# Worked Rounds in Minibinder Design Against a HicB-Family Antitoxin

The target is a bacterial type II toxin-antitoxin system antitoxin of the HicB family; the sequence shown may be one domain of it.

Target sequence: MSSLHLTADLGFKNEKYHVGLSLVEFEEDNVTIIYSPALDLSGYGYTQSEAKQSFWEALHEFFRYTNNKKTLDKVLKELGWDIKGSKKKPKFNPPKDSDLVSINPLYNEIVNNKSYKVSREDVEFAY

Starting binder, an 87-residue minibinder: MEKRKLYIVVDDDDDDDDGVTVVIDEEDDRKKVTFVLNDPDGNEFVLFVFILRKTIRMTTFMKRKAKRYLEKFSNEDGVKIIDELLQ

Here is the predicted structure of the unmutated complex.
Amino acid sequence: MSSLHLTADLGFKNEKYHVGLSLVEFEEDNVTIIYSPALDLSGYGYTQSEAKQSFWEALHEFFRYTNNKKTLDKVLKELGWDIKGSKKKPKFNPPKDSDLVSINPLYNEIVNNKSYKVSREDVEFAY
Amino acid sequence: MEKRKLYIVVDDDDDDDDGVTVVIDEEDDRKKVTFVLNDPDGNEFVLFVFILRKTIRMTTFMKRKAKRYLEKFSNEDGVKIIDELLQ
């Protein structure tokens, strides 16, 4: 079916970056949850469509806030991202999915104890 | 009618001024919950954000996320505060 294109549009920096990230979808207490282990972001809804919208809004707000505070690189590093290159042209490398299962206890719990679906999404953001 | 914004500060106090601030913005039928870490240098780090219907009660997953960010203060106290506010 249709692919999900996730874009965080920021007004501060004009350069655009793309990363491929895994999303997991599972249910808990009649709530559909969509989770990005690499960003530790989640969306919630009573339907899949609602949960996707919730996730997109959280993603947009995350990039908006961290760029406005100039903390995006620090937050990503704390989440295990490797950021190389110059300050003006950084290269954002998310953690490997296999590493995330080991170091992220929320992700580890999902993959070991929940019924979940996985999708791979291209996330576009400005920096 | 009017938008409400609630601020909660959870920290282990004193010494440094590290802490976690929880900002809850409510408008219409939705709420936005933002966890912000304040480091000793005065920088604010967004730890996570979720935007959801007001009627969605805090799930076990949401409690575990909040607990991870509040562990350095008091897991039990911080989680209870968040659970009550997200009801």
């Amino acid at each position: 079916m249709s692919s999900l294109h996730l874009t965080a549009d920021l007004g501060f920096k004009n350069e655009k970056y793309h990363v491929g990230l895994s999303l997991v979808e599972f249910e808990e207490d009649n709530v559909t949850i969509i989770y990005s282990p690499a960003l530790d972001l989640s969306g919630y809804g009573y339907t899949q469509s609602e949960a996707k919208q919730s996730f997109w809004e959280a993603l947009h707000e995350f990039f908006r806030y961290t760029n406005n505070k100039k903390t995006l690189d620090k937050v990503l590093k704390e989440l295990g991202w490797d950021i190389k290159g110059s300050k003006k042209k950084p290269k954002f490398n998310p953690p490997k999915d296999s590493d995330l299962v080991s170091i992220n206890p929320l992700y580890n719990e999902i993959v070991n104890n929940k019924s979940y679906k996985v999708s791979r999404e291209d996330v576009e953001f400005a920096y | 009618m009017e938008k409400r914004k609630l601020y909660i500060v959870v920290d282990d106090d004193d010494d440094d001024d590290d802490g976690v601030t929880v900002v809850i913005d409510e408008e219409d039928d939705r709420k936005k919950v933002t966890f912000v870490l304040n480091d000793p240098d005065g920088n604010e780090f967004v730890l996570f954000v979720f935007i959801l219907r007001k009627t969605i009660r805090m799930t076990t997953f949401m409690k575990r996320k909040a607990k991870r960010y509040l562990e350095k203060f008091s897991n039990e106290d911080g989680v209870k505060i968040i659970d009550e506010l997200l009801q």

Every structure here, and every verdict on whether a mutation helps, hurts or leaves binding alone, comes from computation and not from a laboratory measurement.

## Round 1: Val46→Phe, Thr60→Leu, Met62→Phe

What happens if three binder residues change at once: Val46 on strand 4 to Phe, and Thr60 and Met62 on helix 1 to Leu and Phe?

The triple mutant ranks worse than the starting design, which remains the current lead. In that lead, Val46 packs against the target's Tyr65 and Thr66, Thr60 makes a backbone hydrogen bond to the target's Glu28, and Met62 rests on the target's Tyr44. The mutant's predicted pose is too uncertain to say what replaces these contacts, so the cause stays open and no single mutation can be blamed.

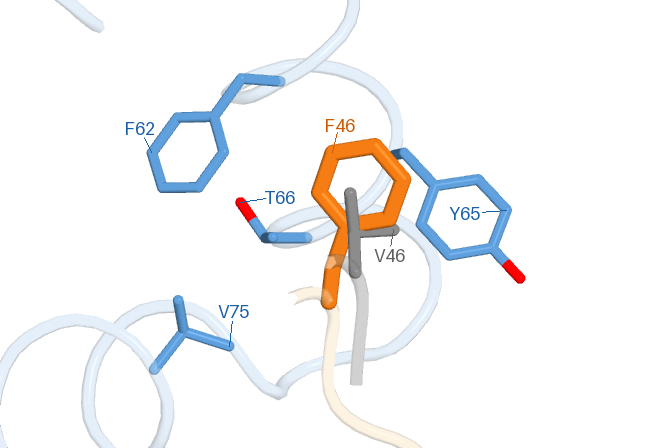
Close-up of Val46→Phe, with the old side chain gray, the new one orange, and the target's Phe62, Tyr65, Thr66 and Val75 blue. These views use one predicted model apiece and draw its polar contacts as dashes; the text goes by what most predictions agree on, which may be fewer bonds.

## Round 2: Val46→Leu

Suppose only strand 4 is touched, and Val46 becomes Leu. Does one slightly larger aliphatic side chain matter?

It ranks far better, and Leu46 is carried forward in the new current lead. Val46 packs on the target's Tyr65 and Thr66; Leu46 keeps both and adds Phe62. Nearby, the binder's Glu44 now also packs along the target's Lys69. The likely reason is size: Leu offers more greasy surface to a largely hydrophobic patch.

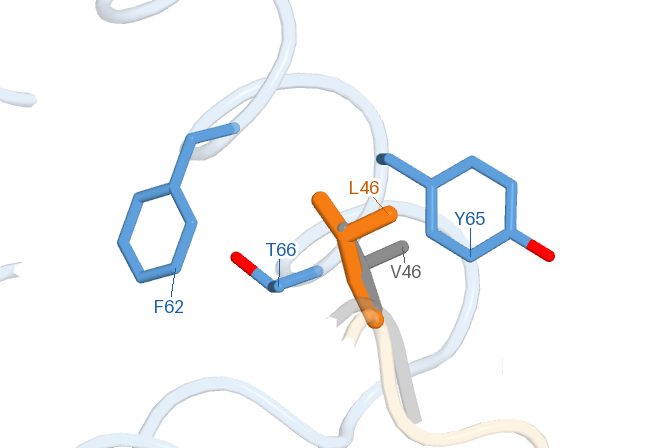
Close-up of Val46→Leu beside the target's Phe62, Tyr65 and Thr66.

## Round 3: Glu44→Ser, Leu52→Lys, Arg68→Tyr

How does the binder fare when Glu44 and Leu52 on strand 4 become Ser and Lys, and Arg68 on helix 1 becomes Tyr?

This one ranks far worse, so the current lead stands. Glu44 had formed a salt bridge with the target's Lys69 and a hydrogen bond to Tyr65, Leu52 had packed on Tyr44, and Arg68 had paired with Asp40 and packed on Leu106. None of the three replacements holds a steady contact with the target, and the whole binder shifts in its predicted pose. Losing two charged partners probably contributes, since neither Ser nor Tyr carries the charge needed to replace them, but the three effects cannot be separated.

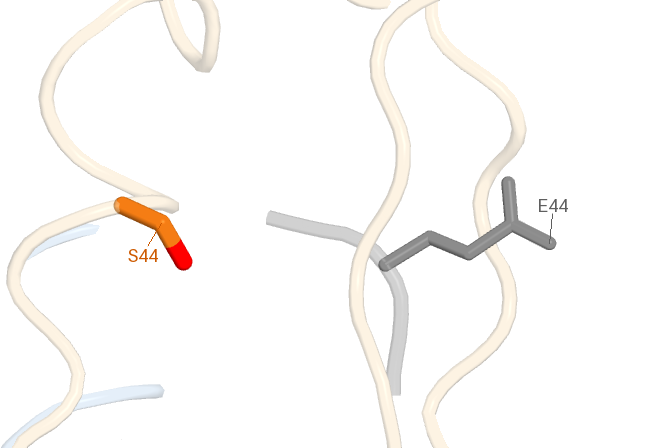
Close-up of Glu44→Ser, with the old binder laid onto the new pose and no target residue close enough to be drawn.

## Round 4: Phe73→Tyr

Phe73 sits in a loop of the binder. Does adding a hydroxyl there, by making it Tyr, change anything?

The two versions rank about level, and the current lead is kept. Neither Phe73 nor Tyr73 has a steady contact with the target, which probably explains the indifference.

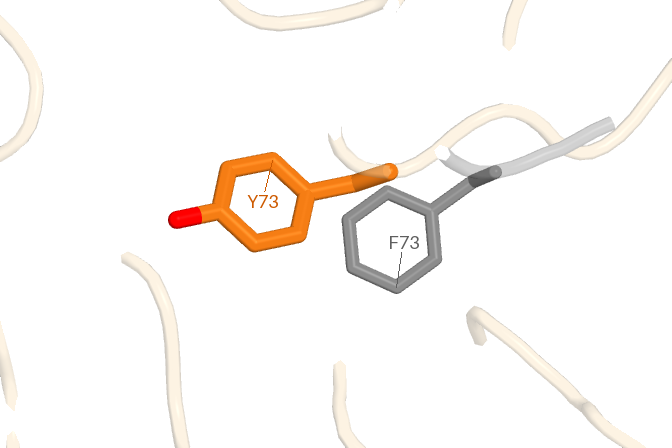
Close-up of Phe73→Tyr, with the old binder laid onto the new pose and no target residue close enough to be drawn.

## Round 5: Val49→Leu

Val to Leu has been tried at position 46. What does the same swap do three residues further along strand 4, at Val49?

Here it ranks far worse, and Val49 stays. In the current lead, Val49 packs on the target's Ala58 and Glu61. Leu49 has no steady contact, the pose shifts, and the neighbouring strand loses the salt bridges from Arg30 to Glu57 and from Lys32 to Glu61. Leu is bulkier than Val, so a tight fit at this spot is a plausible cause.

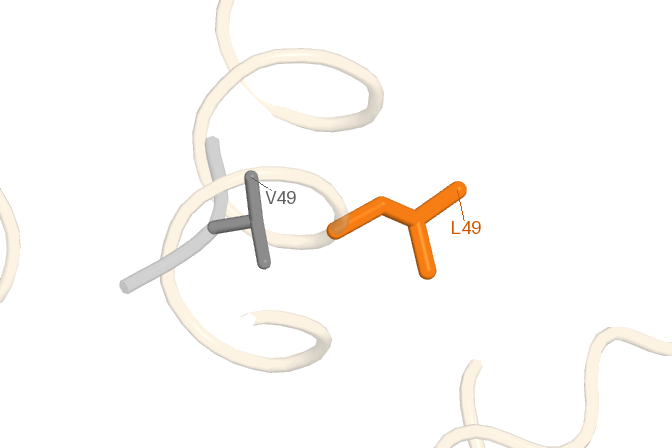
Close-up of Val49→Leu, with the old binder laid onto the new pose and no target residue close enough to be drawn.

## Round 6: Arg30→Tyr, Phe48→Arg, Thr60→His

Can a new charge on strand 4 (Phe48→Arg) pay its way alongside Arg30→Tyr on strand 3 and Thr60→His on helix 1?

The combination ranks far worse, leaving the current lead in place. Phe48 has only a marginal contact with the target's Asp40, whereas Arg48 packs on that residue and forms a salt bridge with it. His60 preserves the backbone hydrogen bond to Glu28. Tyr30, however, has no steady contact where Arg30 had paired with Glu57, and an uncharged side chain cannot restore that salt bridge. This loss may weigh heavily, though the trio does not prove it.

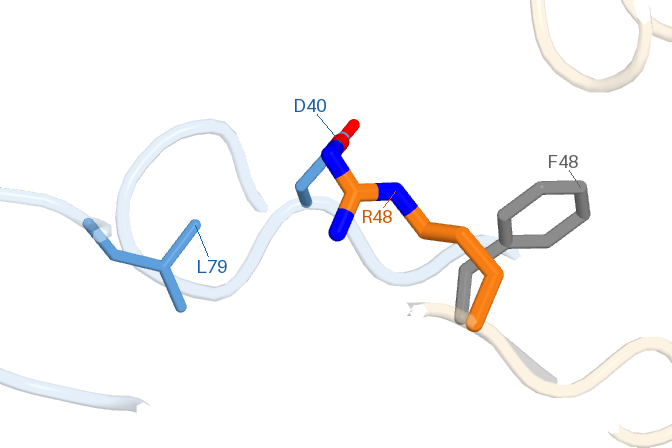
Close-up of Phe48→Arg near the target's Asp40 and Leu79.

## Round 7: Arg30→Val, Phe50→Ser, Met62→Gln

What if Arg30 becomes Val, Phe50 on strand 4 becomes Ser, and Met62 on helix 1 becomes Gln?

The design ranks far worse, and none of the three is adopted. Arg30 again gives up its salt bridge with the target's Glu57. Phe50 had packed on Tyr44, while the small, polar Ser50 touches nothing steadily. Gln62 still packs on Tyr44, as Met62 did. The pose also shifts, and Lys32 loses its salt bridge with Glu61. Trading an aromatic ring for Ser plausibly weakens the hold on Tyr44, but the blame is shared among the mutations.

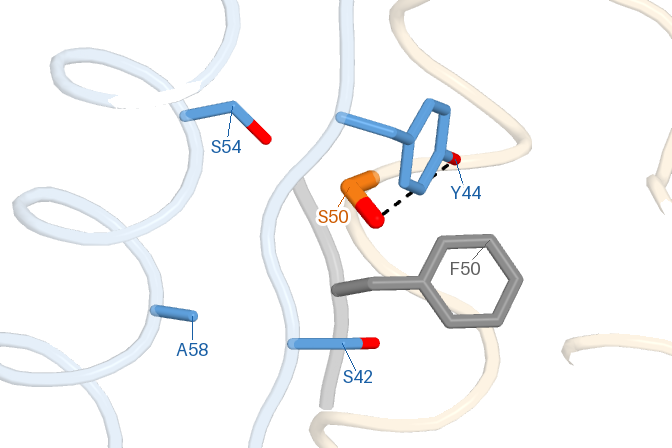
Close-up of Phe50→Ser with the target's Ser42, Tyr44, Ser54 and Ala58.

## Round 8: Thr34→Met, Thr60→Ser, Lys65→His

Now Thr34 on strand 3 becomes Met, while on helix 1 Thr60 becomes Ser and Lys65 becomes His. Do they help together?

They rank better, and all three join Leu46 in the new current lead. Thr34 had no steady target contact; Met34 packs on the target's Tyr65. Ser60 keeps the backbone hydrogen bond to Glu28 and adds another. Lys65 had a salt bridge with Asp40 and a hydrogen bond to Ser42; His65 gives those up but still hydrogen-bonds to Asp40 and packs on Asp40 and Leu106. Elsewhere, the binder's Arg57 now hydrogen-bonds to the backbone of Asp29. Met34's added hydrophobic surface may help, though the gain belongs to the set.

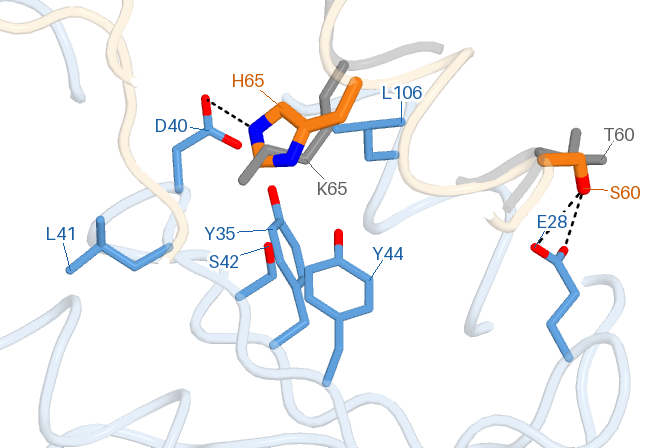
Close-up of Lys65→His and Thr60→Ser with the target's Glu28, Tyr35, Asp40, Leu41, Ser42, Tyr44 and Leu106.

## Round 9: Phe45→Tyr, Ile56→Met, Met62→Gln

Phe45 is on strand 4, Ile56 in the loop before helix 1, and Met62 on that helix. What follows from changing them to Tyr, Met and Gln?

The result ranks worse, so the current lead is unchanged. Tyr45 keeps Phe45's packing on the target's Thr71, Lys74 and Val75, and Gln62 stays on Tyr44. Ile56 had packed on Val31, Tyr44, Gly45, Tyr46 and Glu50; Met56 loses Val31 and Glu50. Arg57 also loses its hydrogen bonds to Asp29 and Tyr46. The disturbed loop is the most visible difference, but the contacts do not settle which mutation causes the drop.

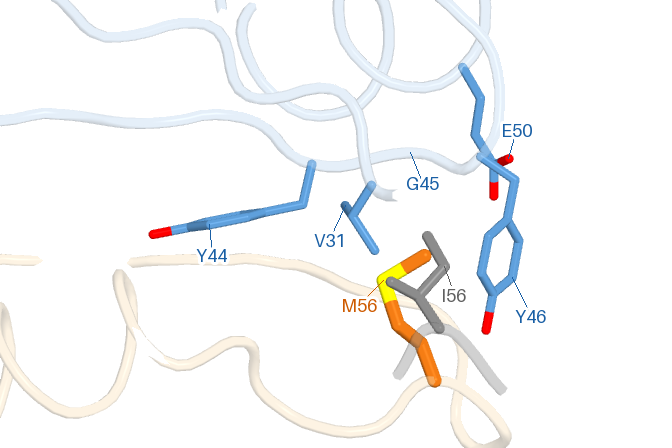
Close-up of Ile56→Met with the target's Val31, Tyr44, Gly45, Tyr46 and Glu50.

## Round 10: Leu47→Gln, Val49→Leu, Ile56→Met

Would Leu47→Gln and Val49→Leu on strand 4 be tolerated together with Ile56→Met in the loop?

They rank far worse, and the current lead survives. Leu47 has little contact with the target, Val49 packs on Ala58 and Phe62, and Ile56 covers the patch around Tyr44 and Tyr46. The mutant's modelled pose is too unsure to read new contacts from. Val49→Leu also did badly alone, in an earlier lead, so it is a reasonable suspect here, not a proven one.

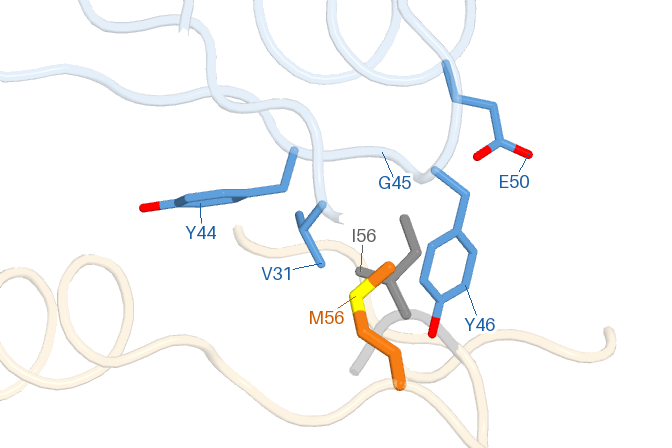
Close-up of Ile56→Met with the target's Val31, Tyr44, Gly45, Tyr46 and Glu50.

## Round 11: Arg57→Phe

Arg57 lies in the loop before helix 1. Can a flat aromatic side chain, Phe, take its place?

It ranks worse, and Arg57 is retained. The Arg side chain hydrogen-bonds to the backbone of the target's Asp29 and packs on Tyr46. Phe57 packs on both residues and keeps the backbone hydrogen bond to Tyr46, but it has no polar group to replace the side-chain hydrogen bond, a likely reason for the fall.

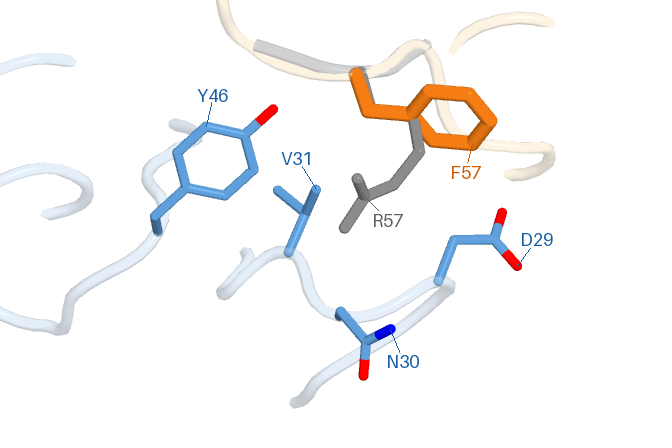
Close-up of Arg57→Phe with the target's Asp29, Asn30, Val31 and Tyr46.

## Round 12: Phe45→Tyr

Taken alone, what does Phe45→Tyr do on strand 4?

Almost nothing: the pair rank about the same, and the current lead keeps Phe45. Both rings pack on the target's Thr71, Lys74 and Val75. Tyr preserves the aromatic surface, which fits the neutral result.

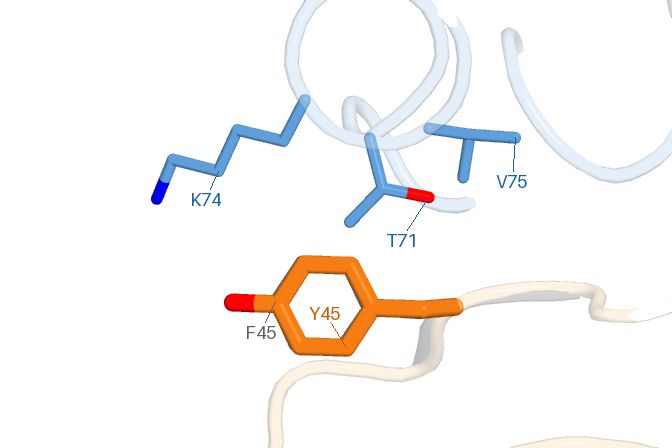
Close-up of Phe45→Tyr with the target's Thr71, Lys74 and Val75.

## Round 13: Ile56→Met, Met62→Gln, Ile81→Glu

Ile56→Met and Met62→Gln return, this time with Ile81→Glu on helix 2. Where does that leave the binder?

It ranks far worse, so nothing is carried forward. Met56 keeps Tyr44 and Tyr46 but loses the target's Val31, Gly45 and Glu50. Gln62 still packs on Tyr44. Position 81 has no steady target contact before or after. Phe50 also loses its packing on Tyr44, and Ile51 its backbone hydrogen bond to Ser54. Ile81→Glu might act within the binder itself, by placing a charge where a greasy residue had been, but the contacts cannot show that.

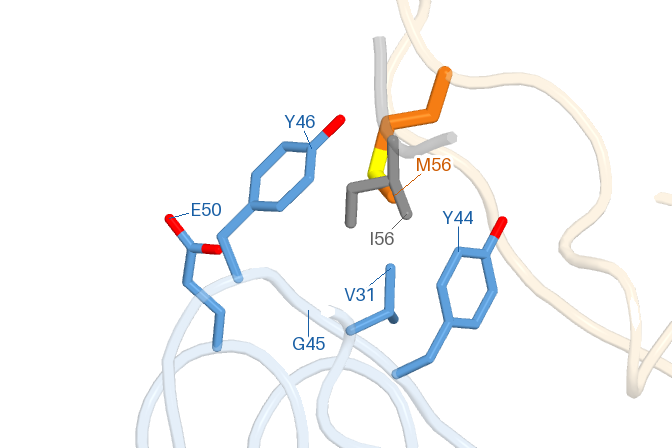
Close-up of Ile56→Met with the target's Val31, Tyr44, Gly45, Tyr46 and Glu50.

## Round 14: Asp11→Ile, Phe45→Tyr, Phe73→Tyr

Does Asp11→Ile on strand 1 make a difference when combined with Phe45→Tyr and Phe73→Tyr?

The trio ranks level with the current lead, which is kept. Position 11 has no steady contact with either residue, Tyr45 repeats Phe45's packing, and Tyr73 only grazes the target's Glu78. With the interface so little altered, a neutral outcome is unsurprising.

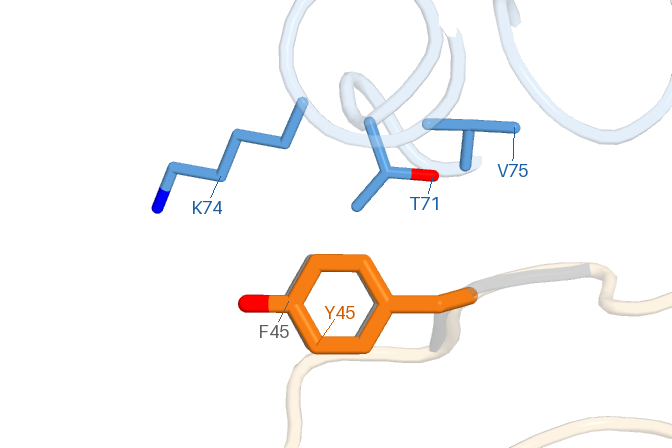
Close-up of Phe45→Tyr with the target's Thr71, Lys74 and Val75.

## Round 15: Val36→Met

Val36 is on strand 3. Is a longer, more flexible Met a good substitute?

It ranks worse, and Val36 remains. Both side chains pack on the target's Tyr65, but with Met36 the binder's Glu44 loses its packing on Lys69 and its backbone hydrogen bond to Thr71. The longer side chain may disturb its neighbour.

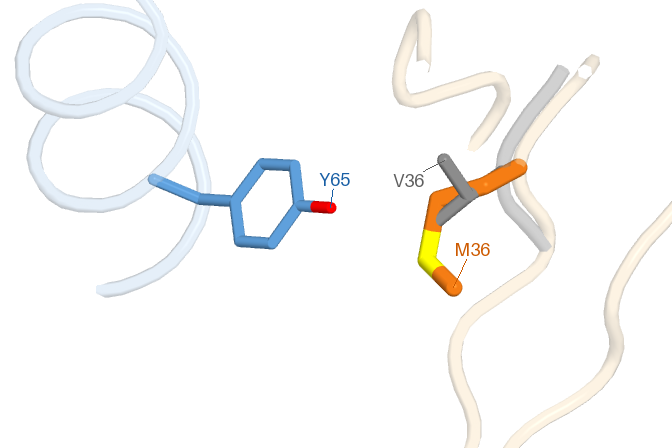
Close-up of Val36→Met with the target's Tyr65.

## Round 16: Arg57→Leu

If Arg57 is replaced by Leu instead of Phe, does an aliphatic side chain serve the loop?

No; it ranks far worse, and Arg57 stays put. Leu57 has only faint contact with the target's Val31 and Tyr46, and both hydrogen bonds made by Arg57 are gone. Like Phe, Leu lacks the polar group that reached Asp29's backbone; unlike Phe, it does not keep firm packing either.

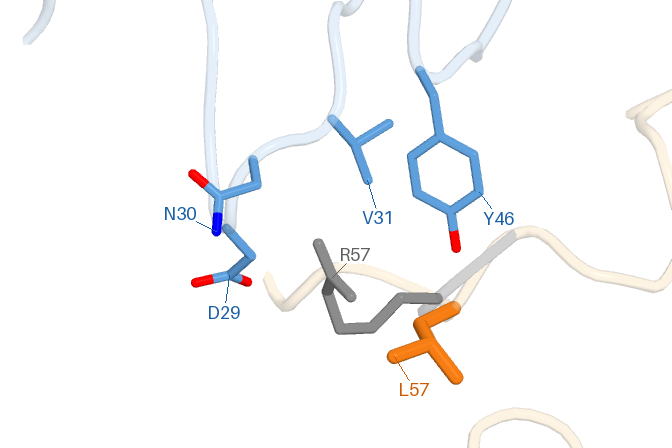
Close-up of Arg57→Leu with the target's Asp29, Asn30, Val31 and Tyr46.

## Round 17: Phe45→His

Phe45 has been exchanged for Tyr. What about His, a smaller and more polar ring?

It ranks about the same, and the current lead again keeps Phe45. His45 packs only on the target's Lys74, losing Thr71 and Val75, while Ser60 gains a backbone hydrogen bond to Asp29. Why the lost packing costs so little is not clear from the contacts.

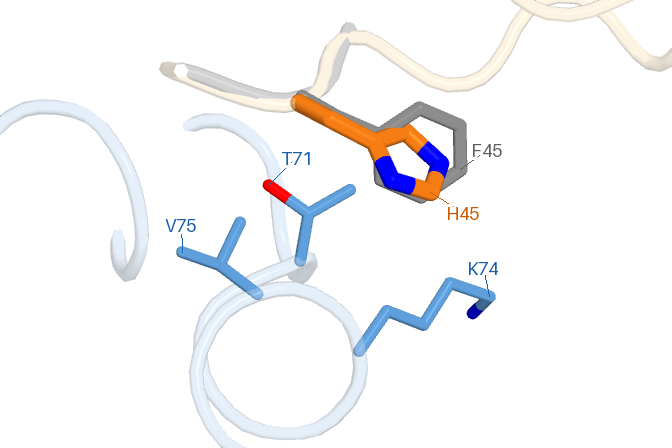
Close-up of Phe45→His with the target's Thr71, Lys74 and Val75.

## The best design and what this target wants

The best design overall is the lead from Round 8, carrying Thr34→Met, Val46→Leu, Thr60→Ser and Lys65→His. It ranks far better than the starting design in predicted binding.

Final binder: MEKRKLYIVVDDDDDDDDGVTVVIDEEDDRKKVMFVLNDPDGNEFLLFVFILRKTIRMTSFMKRHAKRYLEKFSNEDGVKIIDELLQ

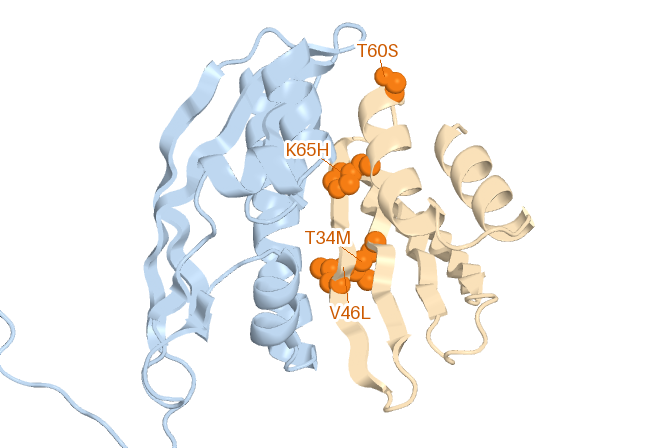
The whole final complex, with the target pale blue, the binder pale orange, and the side chains that differ from the start shown as orange spheres.

The predictions favor a greasy strand 4 fitted closely to the target. Position 46 wants Leu, which reaches Phe62, Tyr65 and Thr66. Position 49 wants the smaller Val, since Leu there fails alone and again in company. Position 45 accepts Phe, Tyr or His, so it offers little leverage. Phe50 and Leu52 pack on the target's Tyr44; polar replacements appear only in losing groups, so keeping them hydrophobic is sensible but not proven. On strand 3, Val36 is preferred to Met, while Met34 belongs to a winning set.

Charge should match charge. Arg30 faces Glu57, Lys32 faces Glu61, Glu44 faces Lys69, and Arg68 faces Asp40. Every set that removes Arg30 or Glu44 ranks far worse, though always with other mutations present.

In the loop, Arg57 is the clearest requirement: both Phe and Leu rank worse alone. Ile56 is best left in place, because Met56 appears only in losing combinations, never by itself. On helix 1, Ser60 and His65 are supported as part of the winning set, near Glu28 and Asp40.

What to avoid, then, is extra bulk at position 49, loss of the polar side chain at 57, and uncharged residues where the target presents a charged partner. Positions with no steady target contact, such as 73, promise little.